# Shaping a minibinder for an allene oxide cyclase barrel-like protein

The target is an allene oxide cyclase barrel-like domain-containing protein from Mycolicibacterium phocaicum.

Target sequence: MSTTPGRPAWTSGLPGPGDQFIFSGDVFDRQGGTKLGRTAGQCTTLSGNATSGDVSCTETFILDGGQISVQTLADRAAVFSKGETVPMSIVGGSGKYSKARGDGTVQVPPEVPNQTDANFVLNVLTN

Starting binder: MEIVPFQSDRTQEMYLVFARELTEEELEELVRELKERFPDSDIYVKINKKGYPIIRLKRKEEN

Here is the predicted structure of the unmutated complex.
Amino acid sequence: MSTTPGRPAWTSGLPGPGDQFIFSGDVFDRQGGTKLGRTAGQCTTLSGNATSGDVSCTETFILDGGQISVQTLADRAAVFSKGETVPMSIVGGSGKYSKARGDGTVQVPPEVPNQTDANFVLNVLTN
Amino acid sequence: MEIVPFQSDRTQEMYLVFARELTEEELEELVRELKERFPDSDIYVKINKKGYPIIRLKRKEEN
């Protein structure tokens, strides 16, 4: 490691209010599994400093037949530094998921080389 | 009670968008750290009109 406590942004997530992480990619039913669709989202740091803070994240999954949208507010270090599993809310959907509700979790793999995937579990209610 | 098994995504592209300037030293250290953590991604750095960095990580097309 190079310098000092309070290292630049990435080790502790996005450290300053207004800093943003934007992402897009494909979504699969499991590691190495069948592609279910595409996804994109963002996380924005809402508070804190280099060592503490909250992040607000949203993501939408574009699937066959419709979309599902999720969001979370979480401790930035828990998500981006420690790789903890954090809860998410299913806030709605479209198409065949137009009545989607429920909860879920997301885990961004801890600092392991080449880990760019996020692991989701969604408990979707569509009645 | 329908469970949808969204076990993984595969991020193809990421952007780190800063709402502030970084010093040259801070930016250099961040890029070095990103190269260590995401060796399968190409890293591109841009400075916007306000002087704020935008860092793009794009996954290389190797299987």
């Amino acid at each position: 490691m190079s310098t000092t406590p309070g290292r630049p942004a990435w080790t502790s997530g996005l450290p300053g209010p207004g800093d943003q992480f934007i992402f897009s990619g494909d979504v699969f039913d499991r590691q190495g599994g069948t592609k279910l669709g595409r996804t994109a989202g963002q996380c924005t740091t809402l508070s804190g400093n280099a060592t503490s803070g909250d992040v607000s994240c949203t993501e939408t999954f574009i699937l066959d037949g419709g979309q599902i949208s999720v969001q979370t507010l979480a401790d930035r270090a828990a998500v981006f530094s420690k790789g903890e599993t954090v809860p998410m809310s299913i806030v709605g959907g479209s198409g065949k998921y137009s009545k989607a509700r429920g909860d879920g979790t997301v885990q961004v793999p801890p600092e392991v080389p080449n880990q760019t995937d996020a692991n989701f579990v969604l408990n979707v209610l569509t009645n | 009670m329908e469970i949808v098994p969204f076990q993984s995504d595969r991020t193809q592209e990421m952007y780190l968008v800063f709402a502030r300037e970084l010093t040259e030293e801070e930016l250099e250290e961040l890029v070095r750290e990103l190269k260590e953590r995401f060796p399968d991604s190409d890293i591109y750095v841009k400075i916007n009109k306000k002087g704020y960095p935008i860092i793009r990580l794009k996954r290389k097309e190797e299987n």

Every structure and outcome here is a computational prediction, not a laboratory measurement.

## The binder's first strand

What happens when the starting binder takes the swaps V4L and D40N?

It ranks far higher and becomes the parent, the design to beat. Leu4 keeps valine's backbone pairing with target Leu122 and its contact with Val124, while Asn40 loses aspartate's hold on target Asn114. The strand also shifts register: binder Gln7 replaces Ser8 opposite target Phe28, and binder Arg10, rather than Asp9, now meets target Glu59. Trading charge repulsion for a salt bridge plausibly explains the gain, though neither swap is isolated.

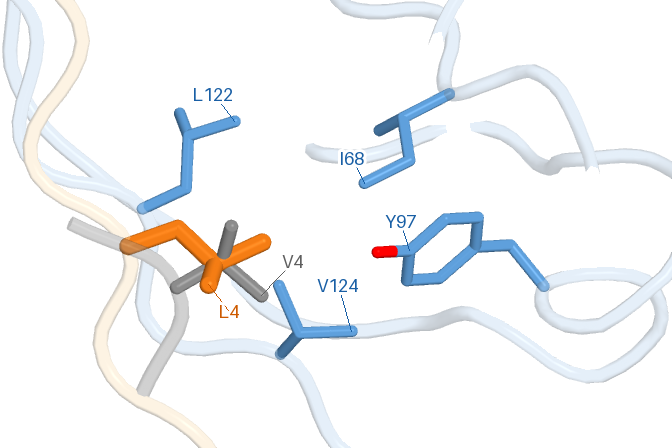
V4L beside target Tyr97, Leu122 and Val124, with the old side chain gray, the new one orange and target residues blue. In every panel, a dashed line is a polar contact in that particular model; the discussion ignores those that don't recur across predictions.

How does the parent respond to D9N and R10Q?

The modelled interface deteriorates. The strand slips back toward its starting register, with binder Asn9 pairing with target Ala118 and Gln10 with Asp26. Target Glu59 gets a neutral hydrogen bond from Asn9 in place of its salt bridge, probably a poor exchange.

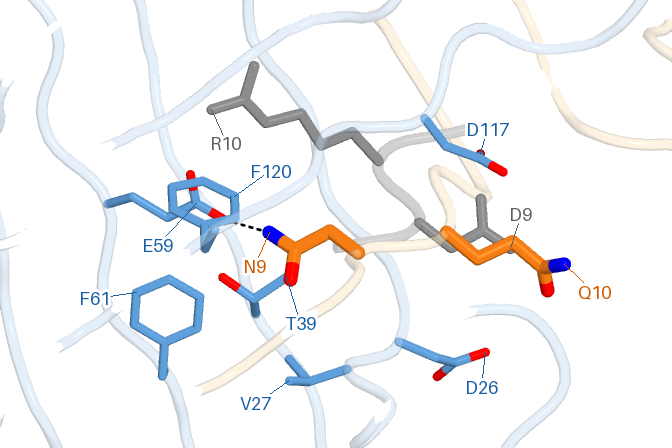
D9N and R10Q with target Asp26, Thr39, Glu59 and Phe120.

What do S8A, Y15I and E62Y do together?

They are predicted to be advantageous, and all enter the parent. Ala8 gives up serine's hydrogen bond to target Glu59 but still pairs with Ala118 and touches Phe120, an aromatic neighbor that may suit a methyl group. Ile15, a good strand former, lies against target Ile22 as tyrosine did. Position 62 makes no lasting contact, and no single swap can be credited.

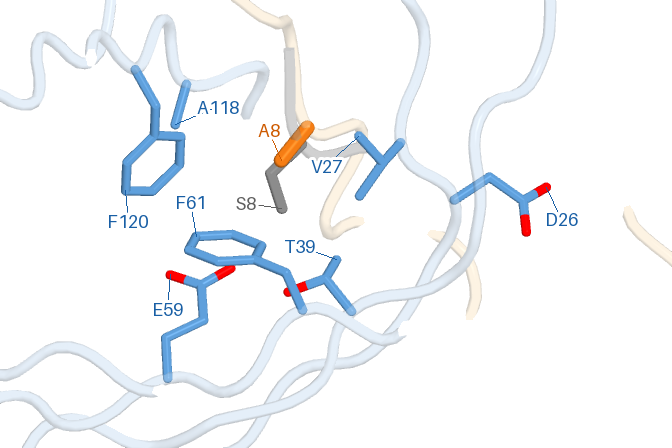
S8A near target Glu59, Ala118 and Phe120.

Where do F6L and S41K leave the design?

It ranks lower. Binder Phe6 nestles among target Val27, Phe61, Phe120 and Leu122, and leucine loses the side-chain contact with Phe120. Position 41 stays clear of the target, so weaker hydrophobic packing is a possible cause.

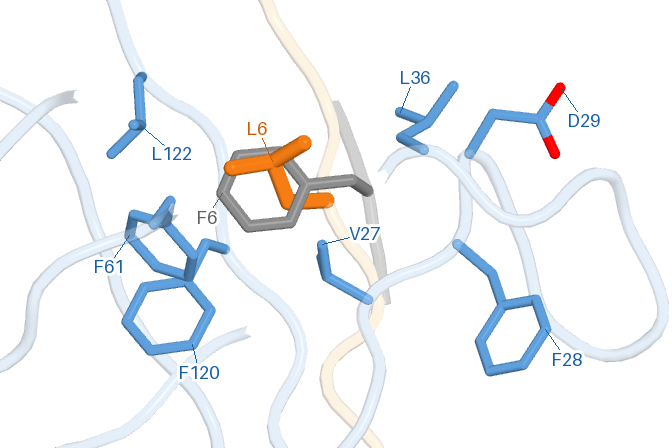
F6L among target Val27, Phe61, Phe120 and Leu122.

## The second strand and the helix

How do F18V and Y62N fare?

They give a poorer predicted binder. Phe18, on the binder's second strand, reaches target Leu14, whereas the shorter valine only grazes Asp19. Position 62 remains uninvolved, which points to the lost nonpolar contact.

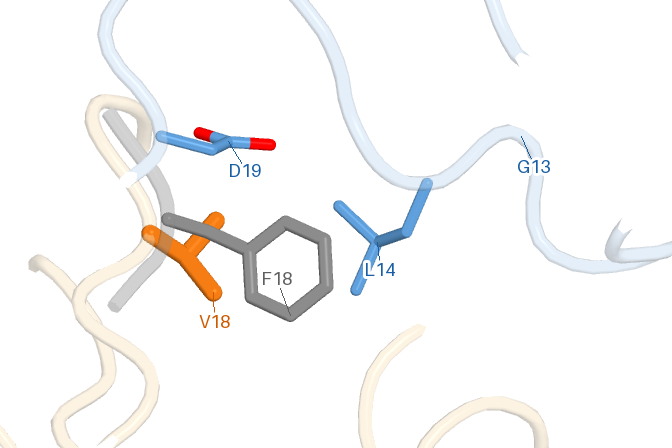
F18V near target Leu14 and Asp19.

What follows from D9K and L16V?

The pair is expected to reduce affinity. Lys9 removes a repulsion with target Asp117 but forms no salt bridge. Val16 keeps only target Phe21 from leucine's contacts with Trp10, Leu14 and Phe21. Uncovering that hydrophobic patch may outweigh any relief of charge.

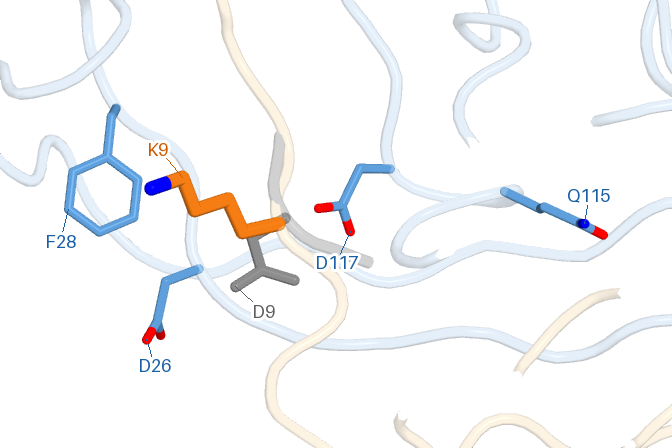
D9K beside target Asp26, Phe28 and Asp117.

What is the effect of M14Y with R20H?

This trial is predicted to be damaging. Tyr14 extends methionine's contact with target Phe21 to Trp10, Phe23 and Thr116, but His20 offers target Asp19 only a hydrogen bond where arginine made a salt bridge. Either the lost charge or the bulkier ring could be responsible.

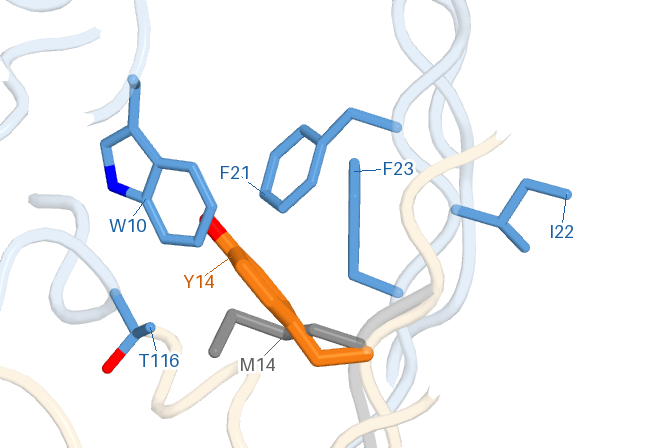
M14Y among target Trp10, Phe21, Phe23 and Thr116.

And R37K combined with Y62E?

These swaps are predicted to be tolerated, without a gain, so the parent stays. On the binder's helix, Lys37 drops arginine's hydrogen bonds to target Val112 and Asn114 and merely brushes Trp10 and Thr11. Glu62 makes no lasting contact. Those bonds, and Tyr62, appear dispensable.

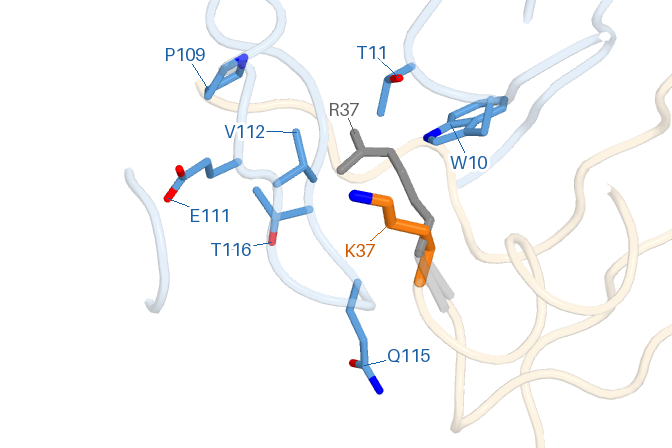
R37K near target Trp10, Thr11 and Val112.

## Around the loop between the strands

What comes of Q7Y and E33L?

The modelled interface improves, and both swaps are carried forward. Tyr7 keeps glutamine's pairing with target Phe28, its contacts with Arg30 and Gln31, and its hydrogen bond to Asp117, though not the bond to Gln31's backbone. Leu33 loses glutamate's contact with target Ala9. Binder Arg10 gains hydrogen bonds to target Thr116 and Asp117, so the ring may help seat the loop, although the leucine could also contribute.

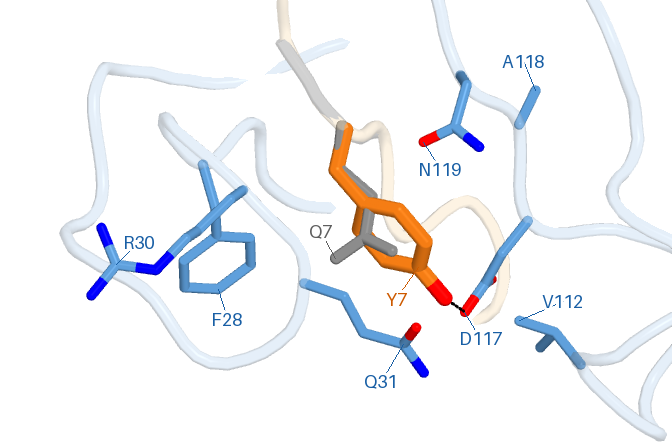
Q7Y beside target Phe28, Arg30, Gln31 and Asp117.

How do F6I, R10Q and Q12L compare with the parent?

The variant ranks lower. Ile6 no longer reaches target Leu122, and Leu12 cannot make glutamine's hydrogen bond to target Arg38. Gln10 still touches target Phe23 but loses the Glu59 salt bridge and the bonds to Thr116 and Asp117. These polar losses are a likely cause.

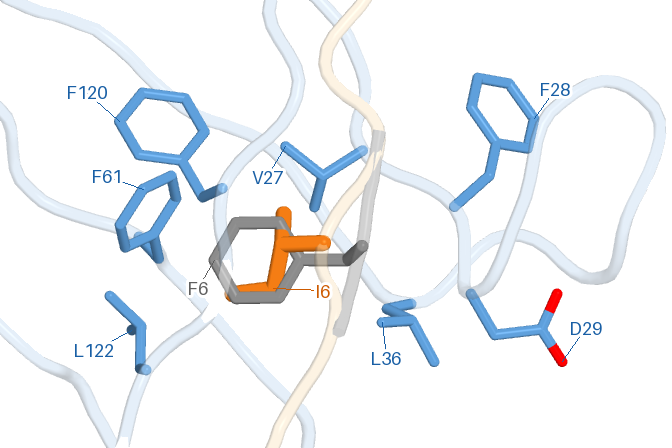
F6I among target Val27, Phe61, Phe120 and Leu122.

What happens with Y7F and R10Y?

The result is a far poorer predicted binder. Phe7 lacks the hydroxyl that bonded to target Asp117. Tyr10 spreads across target Phe23, Ser24, Thr39 and Ala118 and hydrogen-bonds to Glu59, but carries no positive charge. Broader contact apparently cannot replace charge pairing here, though the missing hydroxyl may share the blame.

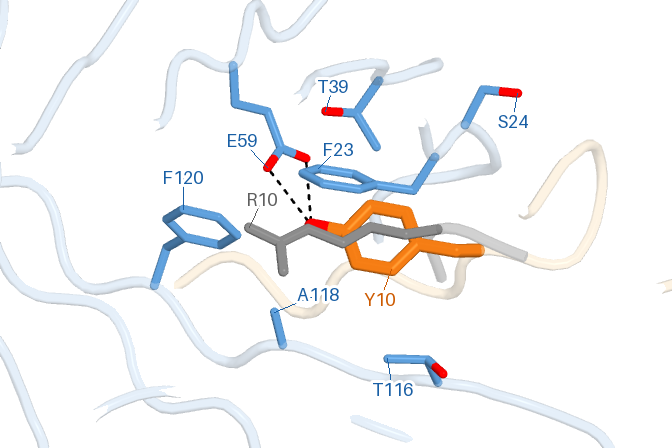
R10Y with target Phe23, Thr39, Glu59 and Ala118.

What do A8P and I15V bring?

The modelled interface deteriorates sharply. Binder Ala8 pairs with target Ala118, but Pro8 moves over to Phe28, Arg30 and Gln31, and binder Tyr7 loses target Asp117. Proline has no backbone NH to donate, which probably forces the strand out of register. Val15 keeps its backbone pairing with target Ile22 but loses the side-chain contact.

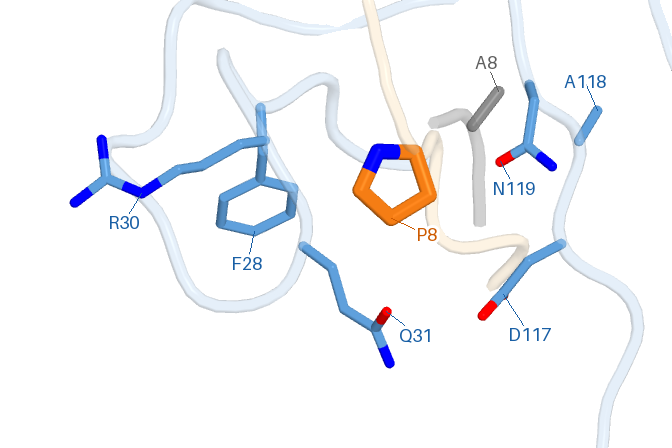
A8P, with the old binder laid onto the new pose, near target Phe28, Gln31 and Ala118.

How does the design take R10Q, V17T and R37A?

These swaps are expected to reduce affinity. Thr17 pairs with target Gln20 just as valine did. Ala37 largely withdraws from target Trp10, Asn114 and Gln115, which arginine touches in this parent. Gln10 retains the hydrogen bonds to target Thr116 and Asp117 but loses the Glu59 salt bridge, again suggesting that the charge matters.

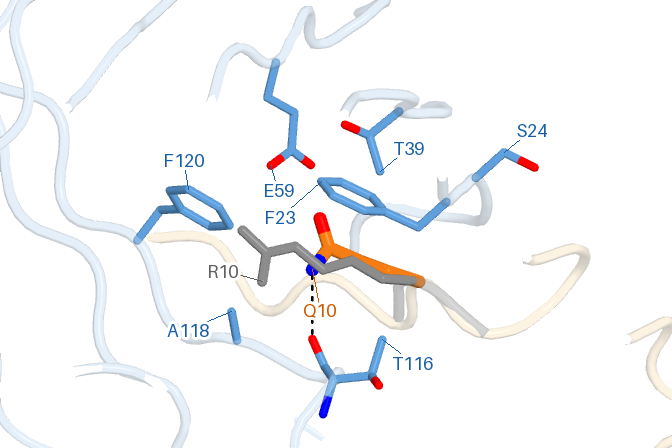
R10Q near target Phe23, Glu59 and Thr116.

What about M1L, L16A and R37F?

This combination is predicted to be damaging. Leu1 preserves methionine's contacts with target Asn123 and Leu125. Ala16 is too short for the target's Trp10, Leu14 and Phe21 patch, and Phe37 trades arginine's contacts for one with target Pro8. Both withdraw from Trp10, and the result echoes the earlier shortening of binder Leu16.

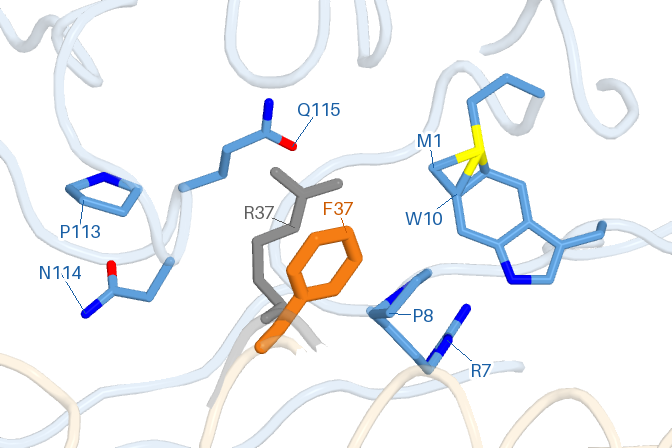
R37F near target Pro8, Trp10, Asn114 and Gln115.

Where do A8M and R10H rank?

They rank far lower than the parent. Met8 reaches target Phe23 and Thr39, while His10 loses the salt bridge and only skims target Ser24, Gly25 and Asp117. Binder Glu13 also unpairs from target Ser24. Methionine may crowd the space arginine occupied, and the shorter, mostly neutral histidine seems a poor partner for target Glu59.

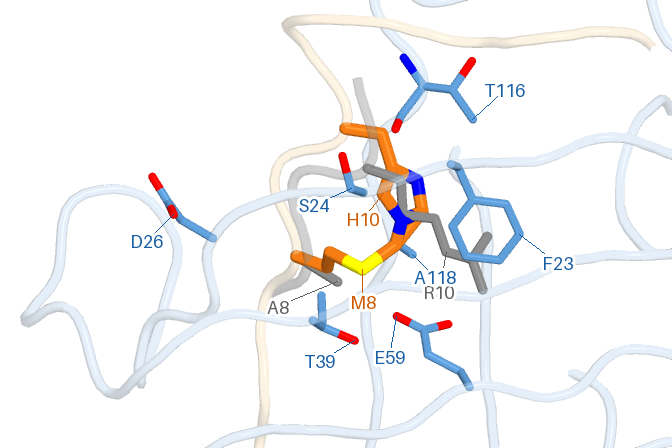
R10H and A8M with target Phe23, Thr39, Glu59 and Ala118.

What results from E2S, Y7E and E13D?

They are expected to reduce affinity greatly. Ser2 and Asp13 keep the backbone pairings with target Val124 and Ser24. Glu7 loses tyrosine's contact and hydrogen bond with target Asp117, and binder Arg10 lets go of target Thr116. Repulsion between Glu7 and Asp117 is a plausible cause, though aspartate's poor fit to strands could add to it.

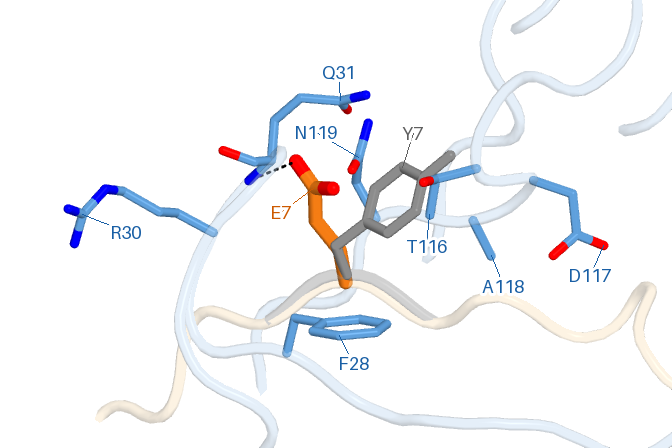
Y7E beside target Arg30, Gln31 and Asp117.

## The binder's amino-terminal stretch

How do I3K and L4Y affect the design?

It ranks about level with the parent, which is retained. Lys3 rests against target Val121, which isoleucine hardly reached. Tyr4 keeps the pairing with target Leu122 and the contact with Val124 but loses Tyr97. This stretch seems to accept varied side chains while its backbone stays paired.

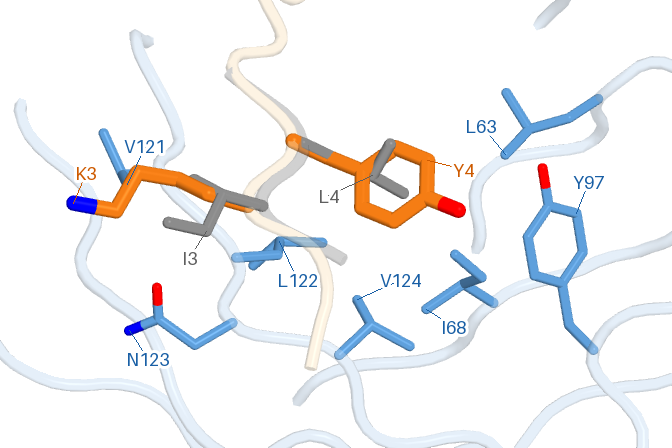
L4Y and I3K with target Tyr97, Val121, Leu122 and Val124.

What do P5Y, F6I and V17K change?

They are predicted to be tolerated but are not carried forward. Tyr5 settles on target Val121, which proline only brushed, and Lys17 adds contact with target Ile22. Ile6 again loses target Leu122 but, unlike Leu6, still touches Phe120. Either isoleucine fits adequately or the new contacts offset its cost.

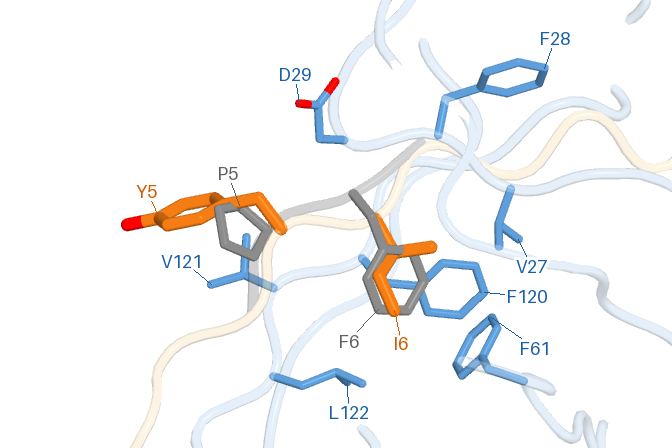
F6I and P5Y with target Val27, Phe61, Phe120 and Val121.

## What the target wants

The best design, from the Q7Y and E33L trial, also carries V4L, D40N, S8A, Y15I and E62Y. It ranks far higher than the start, with a confidently predicted interface.

Final binder: MEILPFYADRTQEMILVFARELTEEELEELVRLLKERFPNSDIYVKINKKGYPIIRLKRKEYN

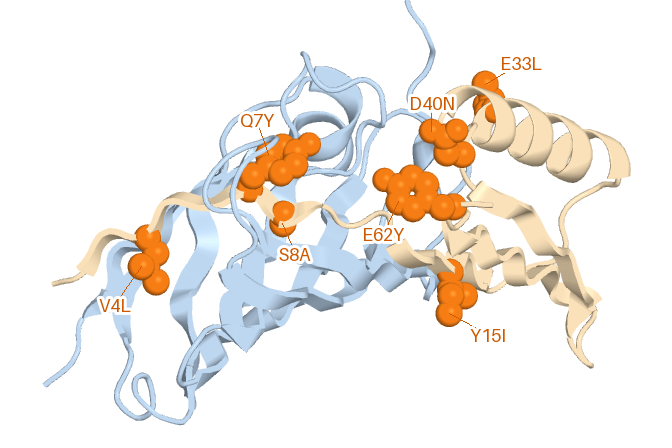
The final complex, with the target pale blue, the binder pale orange and side chains that differ from the start as orange spheres.

The predictions favor a binder whose first two strands pair backbone to backbone with the target's, in a register that brings binder Arg10 to target Glu59. Every trial replacing that arginine ranks lower, though each includes other swaps. Nearby, they favor a small residue such as alanine at binder position 8, and tyrosine at position 7, able to hydrogen-bond to target Asp117.

Hydrophobic support comes from binder Phe6, or possibly isoleucine, among target Val27, Phe61 and Phe120, and from binder Leu16 and Phe18 over the patch formed by target Trp10, Leu14 and Phe21. Binder Arg20 supplies a salt bridge to target Asp19. Binder positions 3, 4, 5, 17 and 62 look more permissive.

The predictions argue against proline or bulk at binder position 8, an acid at 7, shorter side chains at 16 and 18, and giving up either salt bridge for broader contact.